User: The site on endoribonuclease YbeY mixes exposed strand backbone, aromatic side chains and charged groups. How does a minibinder satisfy the polar groups while covering the greasy ones?

Target: MPSKNKLSLSVQYPDPRLKDSVPRPQLRRWVQAALLAPAELTIRFVDAEEGRSLNRDYRGKDYATNVLTFAYSEDQEEEDNGVTQADIILCTDVLEREAKEQNKTVVEHAAHLVVHGVLHAQGYDHEDDDEAAEMENLEIEILQALGWPNPYAVS

Starting binder: QKITSNKEPPSARDIYRIDDEELERKIREKLREKSSPKTYSEAEKEVEKEAMEEARKKKKNRTFTIYWK

Folding the sequences together gives this model.
């Protein structure tokens, strides 16, 4: 049985709509299932105004998107270079809209986006079809281990 | 999908990092201060404000990668 990766998790709810349905202990469980290395992560639930502002300021896109992951490079020679550091921003308005469009509960959709963001934090991407398939397969495995269905199945 | 940036990251603006267990511990410490009685909500706001100020003092330009779905 593999040891759990050490996790320092900060969860912030400036938009509190999901605090009761997606509480900190549940988020910790989801994040832990997706870790391949020790991590220091922040998960922040924002409204559309803050989500739009972040997307505009950092990507030049003037609309809110569902999840933004800021993965930080090592600048500190003295720390363990194997520790993932990231901020994962989820926009509650977009989450709710997409869940409805995809006939999912908000909790199910949030689980997928959190796992997605944690994988990005660890360097997974989907720049081409092979990378996309690899990342999606891993998302499916993690989510199914957590008890969620394949998020890429036909609705 | 990603882009790489080397500028002030979000954590130096409005995002702070304090472990959930440390957050609770610091809130409890403030609630015990008899010279400054306060509610749980007031103590929480103070701790969060302090964490944000600390994050801003420590932040430098960093290389980071931005991913989106």
């Amino acid at each position: 049985m593999p040891s759990k990766n050490k996790l320092s998790l900060s969860v912030q709810y400036p938009d509190p709509r999901l605090k009761d349905s997606v509480p900190r202990p549940q988020l910790r469980r989801w994040v832990q299932a997706a870790l391949l290395a020790p991590a220091e992560l922040t998960i922040r639930f924002v409204d559309a105004e803050e989500g739009r502002s972040l997307n505009r300021d950092y990507r030049g896109k003037d609309y809110a998107t569902n999840v933004l992951t800021f993965a930080y490079s090592e600048d500190q020679e003295e720390e363990d270079n194997g520790v993932t550091q990231a901020d994962i921003i989820l926009c509650t308005d977009v989450l709710e809209r997409e869940a409805k469009e995809q006939n999912k509960t908000v909790v199910e959709h949030a689980a997928h986006l959190v796992v997605h963001g944690v994988l990005h934090a660890q360097g997974y991407d989907h720049e081409d079809d092979d990378e996309a398939a690899e990342m999606e397969n891993l998302e499916i495995e993690i989510l199914q281990a957590l008890g969620w269905p394949n998020p890429y199945a036909v609705s | 999908q990603k882009i790489t940036s080397n500028k002030e990251p979000p954590s130096a603006r409005d995002i702070y990092r304090i472990d959930d267990e440390e957050l609770e511990r610091k809130i409890r410490e403030k609630l015990r201060e008899k010279s400054s009685p306060k509610t749980y909500s007031e103590a929480e706001k103070e701790v969060e404000k302090e964490a944000m100020e600390e994050a801003r003092k420590k932040k430098k330009n960093r290389t980071f990668t931005i991913y989106w779905k």

Model: The starting binder pairs a strand with target T69, A71 and S73, lays F64 and I66 against target Y58 and F70, and runs a loop past target S10 and Q12. All structures and binding effects here are predictions, not experimental findings.

User: If the D20M and K69T mutant were built, would it be expected to beat the starting binder?

Model: Most likely, yes, and it becomes the working design. M20 keeps a backbone hydrogen bond to target L9 and trades a salt bridge with R24 for broader packing across target L9, R24 and R28. T69 hydrogen-bonds to target N66, whereas lysine rests against L113 and H116. Either substitution could be responsible.

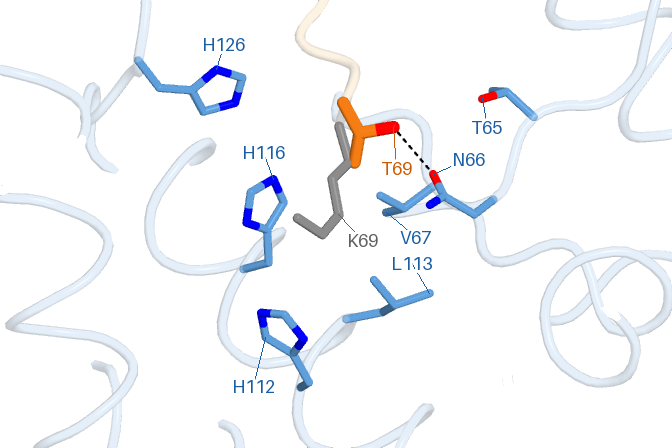
K69T near target N66, L113 and H116, with the old side chain gray, the new one orange and target residues blue. Throughout, dashed lines are the polar contacts of just the one model drawn; the text goes by what most predictions agree on, which may be fewer bonds.

User: Is R13K worth synthesizing, judging by its predicted binding?

Model: Yes, it is predicted to improve on the working design, and K13 is kept. Arginine forms a salt bridge with target D57 and a hydrogen bond with Y58, while lysine only grazes Y58, so the contacts don't explain the gain.

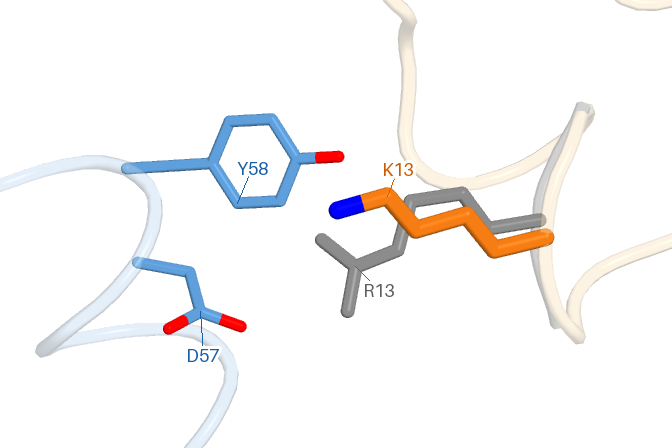
R13K beside target D57 and Y58.

User: What would you expect Y16S to do to binding strength?

Model: Probably weaken it greatly, so Y16 stays. Tyrosine lies against target Q12, and its backbone hydrogen-bonds to Q12 and T42. With serine the binder cannot be placed reliably, suggesting that the ring helps seat this loop.

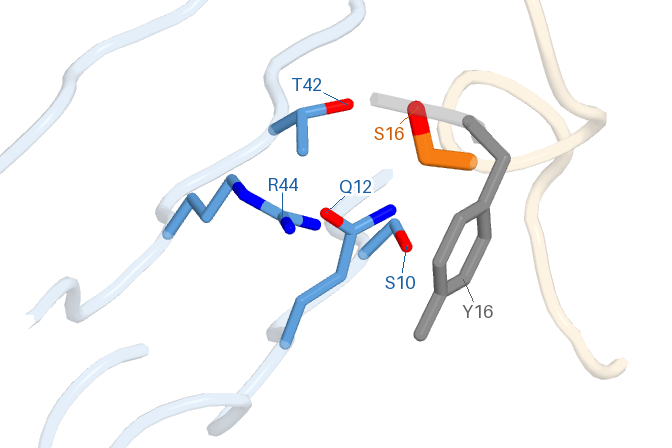
Y16S near target Q12 and T42.

User: What happens if we go with E21D?

Model: Predicted binding is roughly unchanged, so it is not adopted. This helix position goes from no lasting contact to a salt bridge with target R28, without evident benefit.

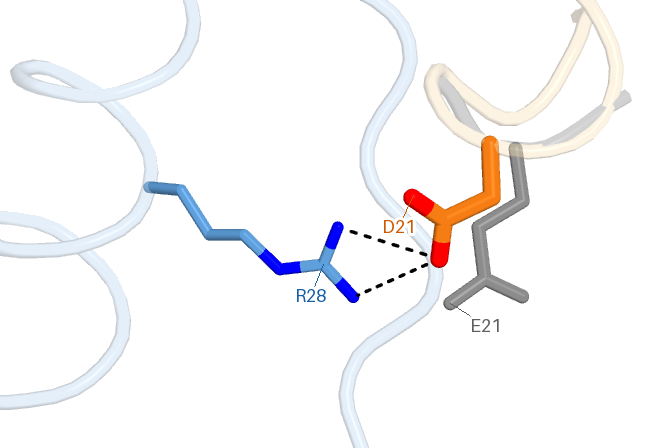
E21D beside target R28.

User: Predict the consequence of D19L with Y67W for target engagement.

Model: Probably much weaker engagement, and neither is kept. In the working design, D19 touches target S8, while Y67 pairs with the backbone of target T69 and nestles against A71, H120 and D125. The mutant has no dependable bound structure, leaving the cause open.

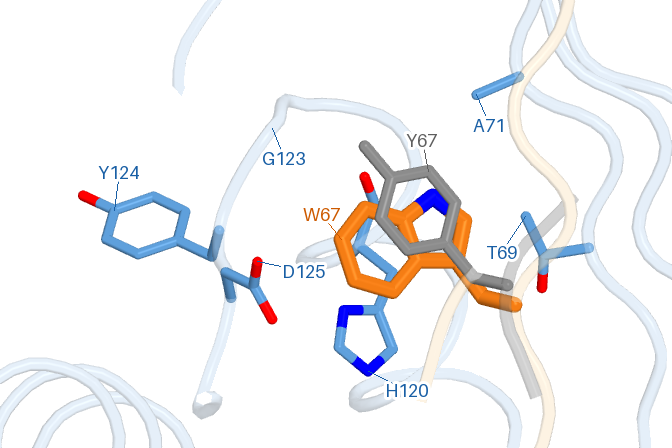
Y67W among target T69, A71, H120 and D125.

User: Would a mutant with K13R and T69N be expected to beat the working design?

Model: Probably not; it falls short and is set aside. R13 regains its bonds to target D57 and Y58, and N69 exchanges a hydrogen bond to target N66 for bonds to target T65, V67, H116 and H126. The earlier single substitution makes arginine the likelier cause.

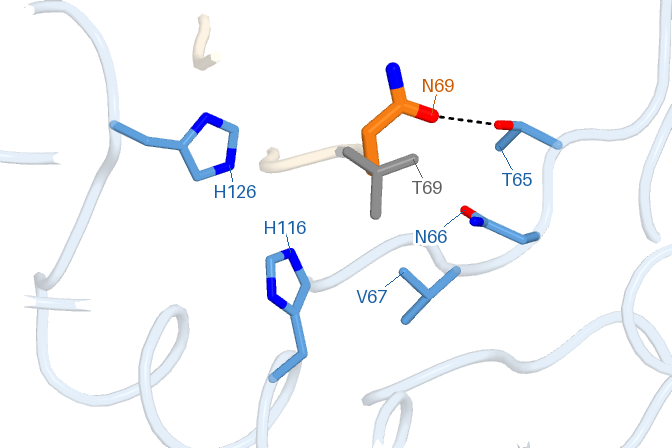
T69N near target T65, N66, V67, H116 and H126.

User: Is the combination of D14E, D19E and L23V worth making?

Model: No, it is predicted to bind far worse, so all three are dropped. The original residues meet target R44, S8 and R24 respectively, D14 through its backbone. No trustworthy pose emerges to show which change hurts.

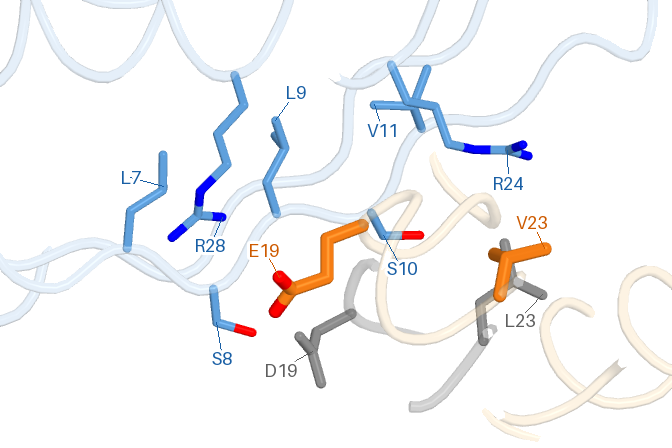
D19E and L23V laid onto the earlier design's pose, near target S8 and R24.

User: How would you expect E8L with E21D to affect binding?

Model: They probably strengthen it, and both carry forward. L8 retains the backbone hydrogen bond to target Y58, and D21 again pairs with target R28. Since E21D alone looks neutral, L8 or the combination seems to matter, though leucine shows no new contact to explain it.

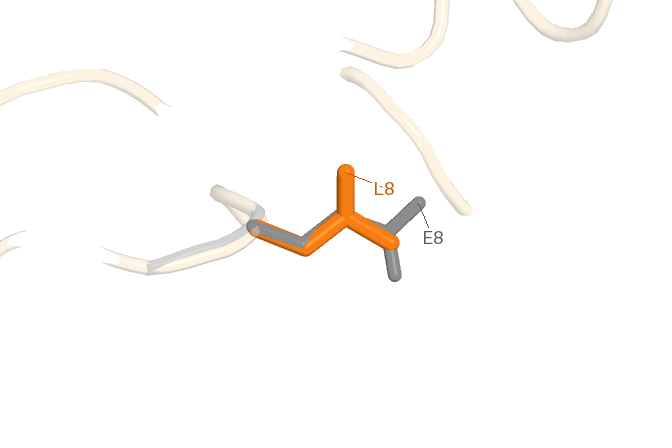
E8L, with no target residue close enough to draw.

User: What happens with M20D and I66L?

Model: Modelled binding gets much weaker, and the working design stands. D20 recovers its salt bridge to target R24 but loses packing against L9 and R28. L66 adds target L68 to its neighbours Y58, R59 and F70. The lost methionine packing may be the cost, but this pair cannot establish that.

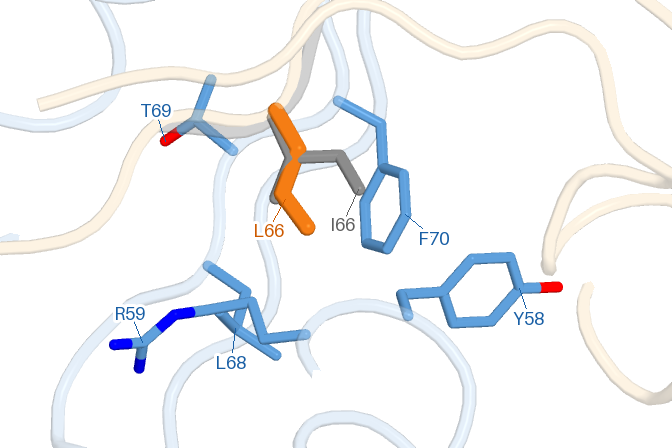
I66L among target Y58, R59, L68 and F70.

User: Predict how Y16S with T69N changes engagement.

Model: It is probably far weaker, so neither is adopted. Y16 normally meets target Q12, and T69 target N66, but the mutant's placement is uncertain. Y16S alone behaves similarly and could account for the loss.

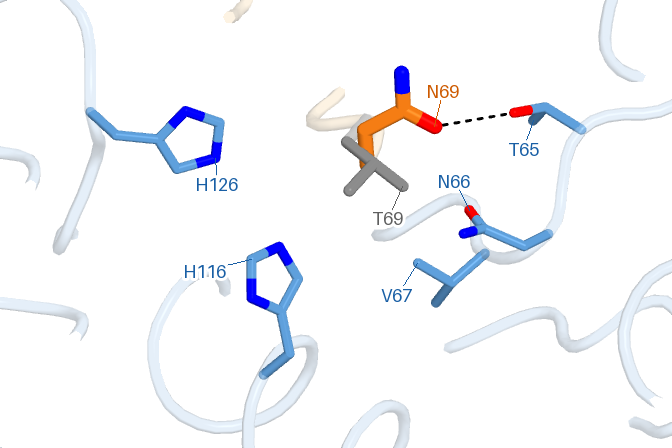
T69N near target N66, V67 and H116.

User: Suppose S5L, K60R and T69N were built together. Is that mutant predicted to bind better?

Model: Most likely, yes, and all three join the working design. L5 reaches target Y58, where serine has no stable contact. N69 hydrogen-bonds to target H116 as well as N66, and neither residue at position 60 holds the target steadily. The added packing and hydrogen bonding may both help, but neither is isolated.

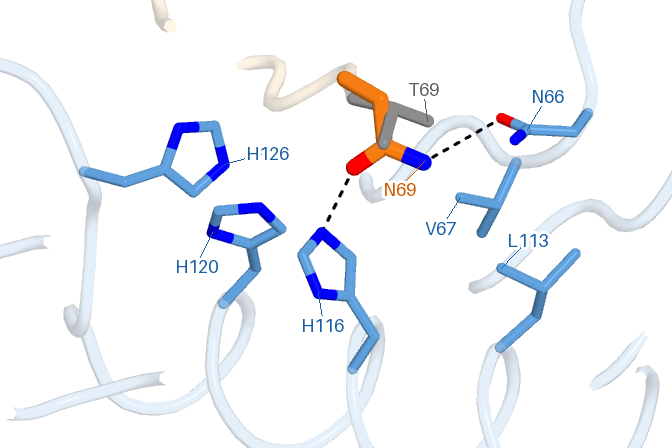
T69N among target N66, H116 and H120.

User: Does D14E merit synthesis on the strength of its predicted binding?

Model: Probably not; modelled binding looks unchanged, and D14 remains. Both residues bond to target R44 through their backbone, which plausibly makes the extra side-chain length unimportant.

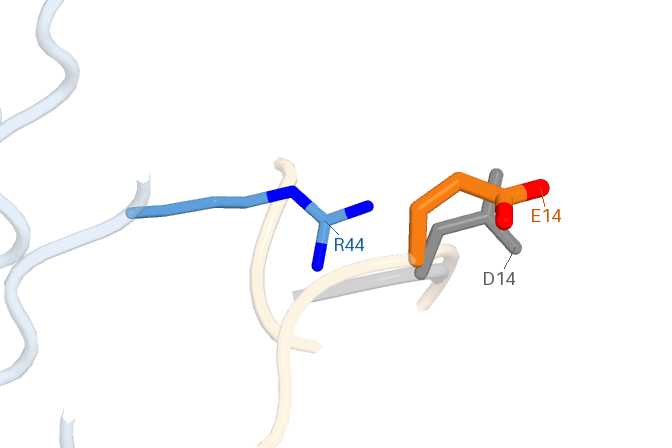
D14E beside target R44.

User: What would you expect K13R, M20D and I66L together to do to binding?

Model: Probably weaken it sharply, so none is kept. R13 bonds to target D57 and Y58, and L66 reaches target L68. D20 gains polar bonds to target V11 and R24 but gives up packing against L9 and R28, while binder D21 loses its bridge to target R28. The new polar contacts apparently do not compensate.

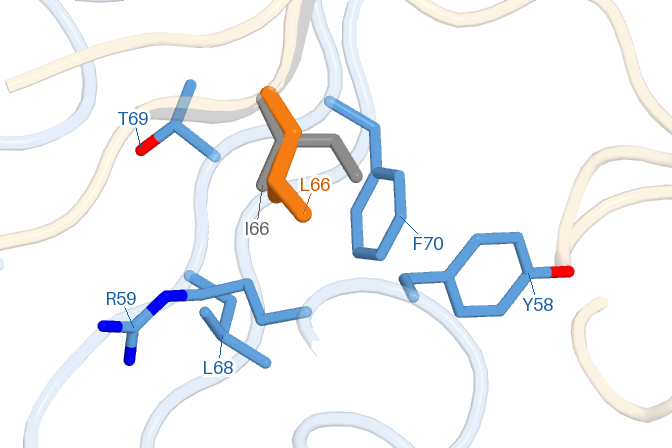
I66L near target Y58, L68 and F70.

User: And if we go with K2Y and M20D?

Model: Predicted binding drops steeply, and both are discarded. Y2 leans on target E127, which lysine only brushes. D20 again sheds packing against target L9 and R28, and the bridge from D21 to target R28 disappears. M20D is a recurring suspect.

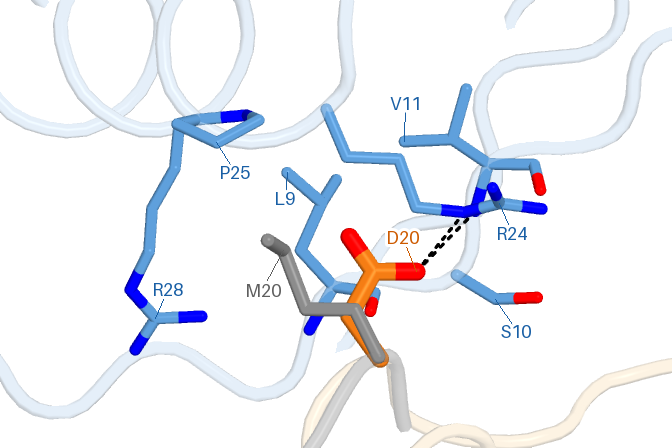
M20D beside target L9, R24 and R28.

User: What is your prediction for engagement with K2R and I66V?

Model: Probably no change, so the working design holds. R2 gains a salt bridge to target D125, while the smaller V66 keeps target F70 but loses Y58 and R59. Binder R60 and R62 also gain salt bridges. These effects may cancel, or each may be small.

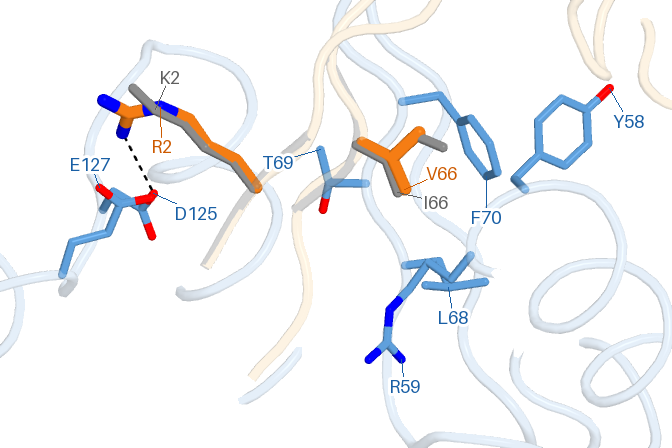
I66V and K2R with target Y58, R59, F70, D125 and E127.

User: Would I66L alone be expected to outperform the working design?

Model: Probably not; they come out even, and I66 stays. Leucine preserves the packing against target Y58, R59 and F70 and adds L68. This tolerance points toward M20D as the main liability in the mutants containing both.

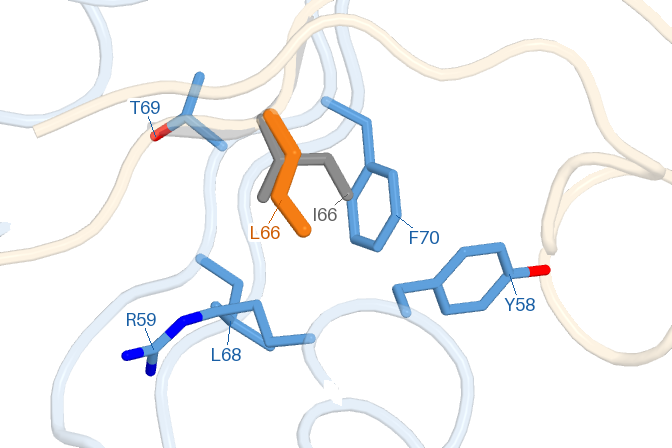
I66L against target Y58, R59, L68 and F70.

User: Is E44M with R62L worth synthesizing?

Model: No, it is expected to bind much worse, and neither carries forward. M44 forfeits salt bridges to target K19 and R24. L62 loses arginine's hydrogen bond to target Q85 and scarcely reaches Y72. Either loss could explain the drop.

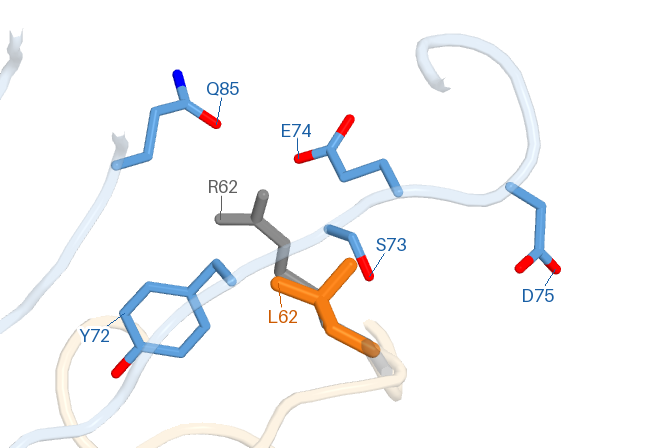
R62L near target Y72, D75 and Q85.

User: What effect would you expect from Q1N with M20F?

Model: Predicted binding is much weaker, so both are left out. N1 keeps the backbone hydrogen bond to target D125. F20 still covers target R24 and R28, but packs against P25 instead of L9. A rigid ring may fit less well than flexible methionine, although Q1N could contribute.

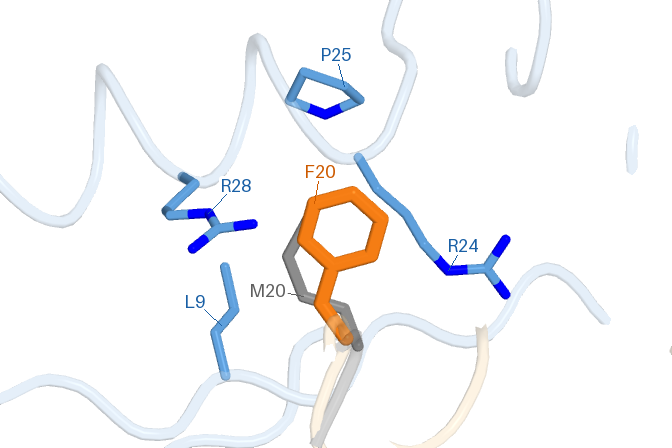
M20F among target L9, R24, P25 and R28.

User: Which design comes out best, and what does this target want?

Model: The best carries S5L, E8L, R13K, D20M, E21D, K60R and K69N. It is predicted to bind far better than the starting binder, with a confidently modelled interface.

Its sequence is: QKITLNKLPPSAKDIYRIDMDELERKIREKLREKSSPKTYSEAEKEVEKEAMEEARKKKRNRTFTIYWN

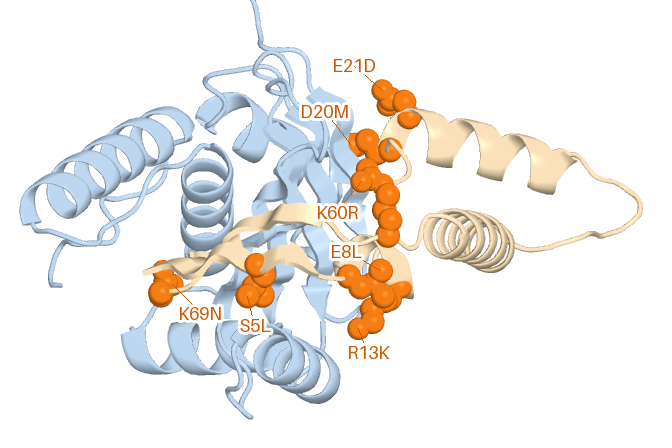
The whole final complex, with the target pale blue, the binder pale orange and side chains that differ from the start as orange spheres.

The predictions favor a binder whose strand pairs with the target backbone through T63, T65 and Y67, while L5, P10, F64 and I66 cover the patch around target Y58 and F70. Position 66 accepts leucine, and valine at least alongside K2R. In the binder's loop, Y16 appears to need more than a small polar side chain. At position 20 they favor methionine, plausibly because it reaches target L9 while lying along the hydrocarbon stems of R24 and R28, though it is never changed alone.

Among the binder's polar positions, they prefer lysine to arginine at 13, and support keeping an acid at 44 and arginine at 62. They argue against serine at 16, against the combinations carrying aspartate or phenylalanine at 20, and against those that replace D19 along with Y67 or L23. An extra salt bridge does not by itself improve predicted binding here, especially when it comes at the expense of nonpolar packing.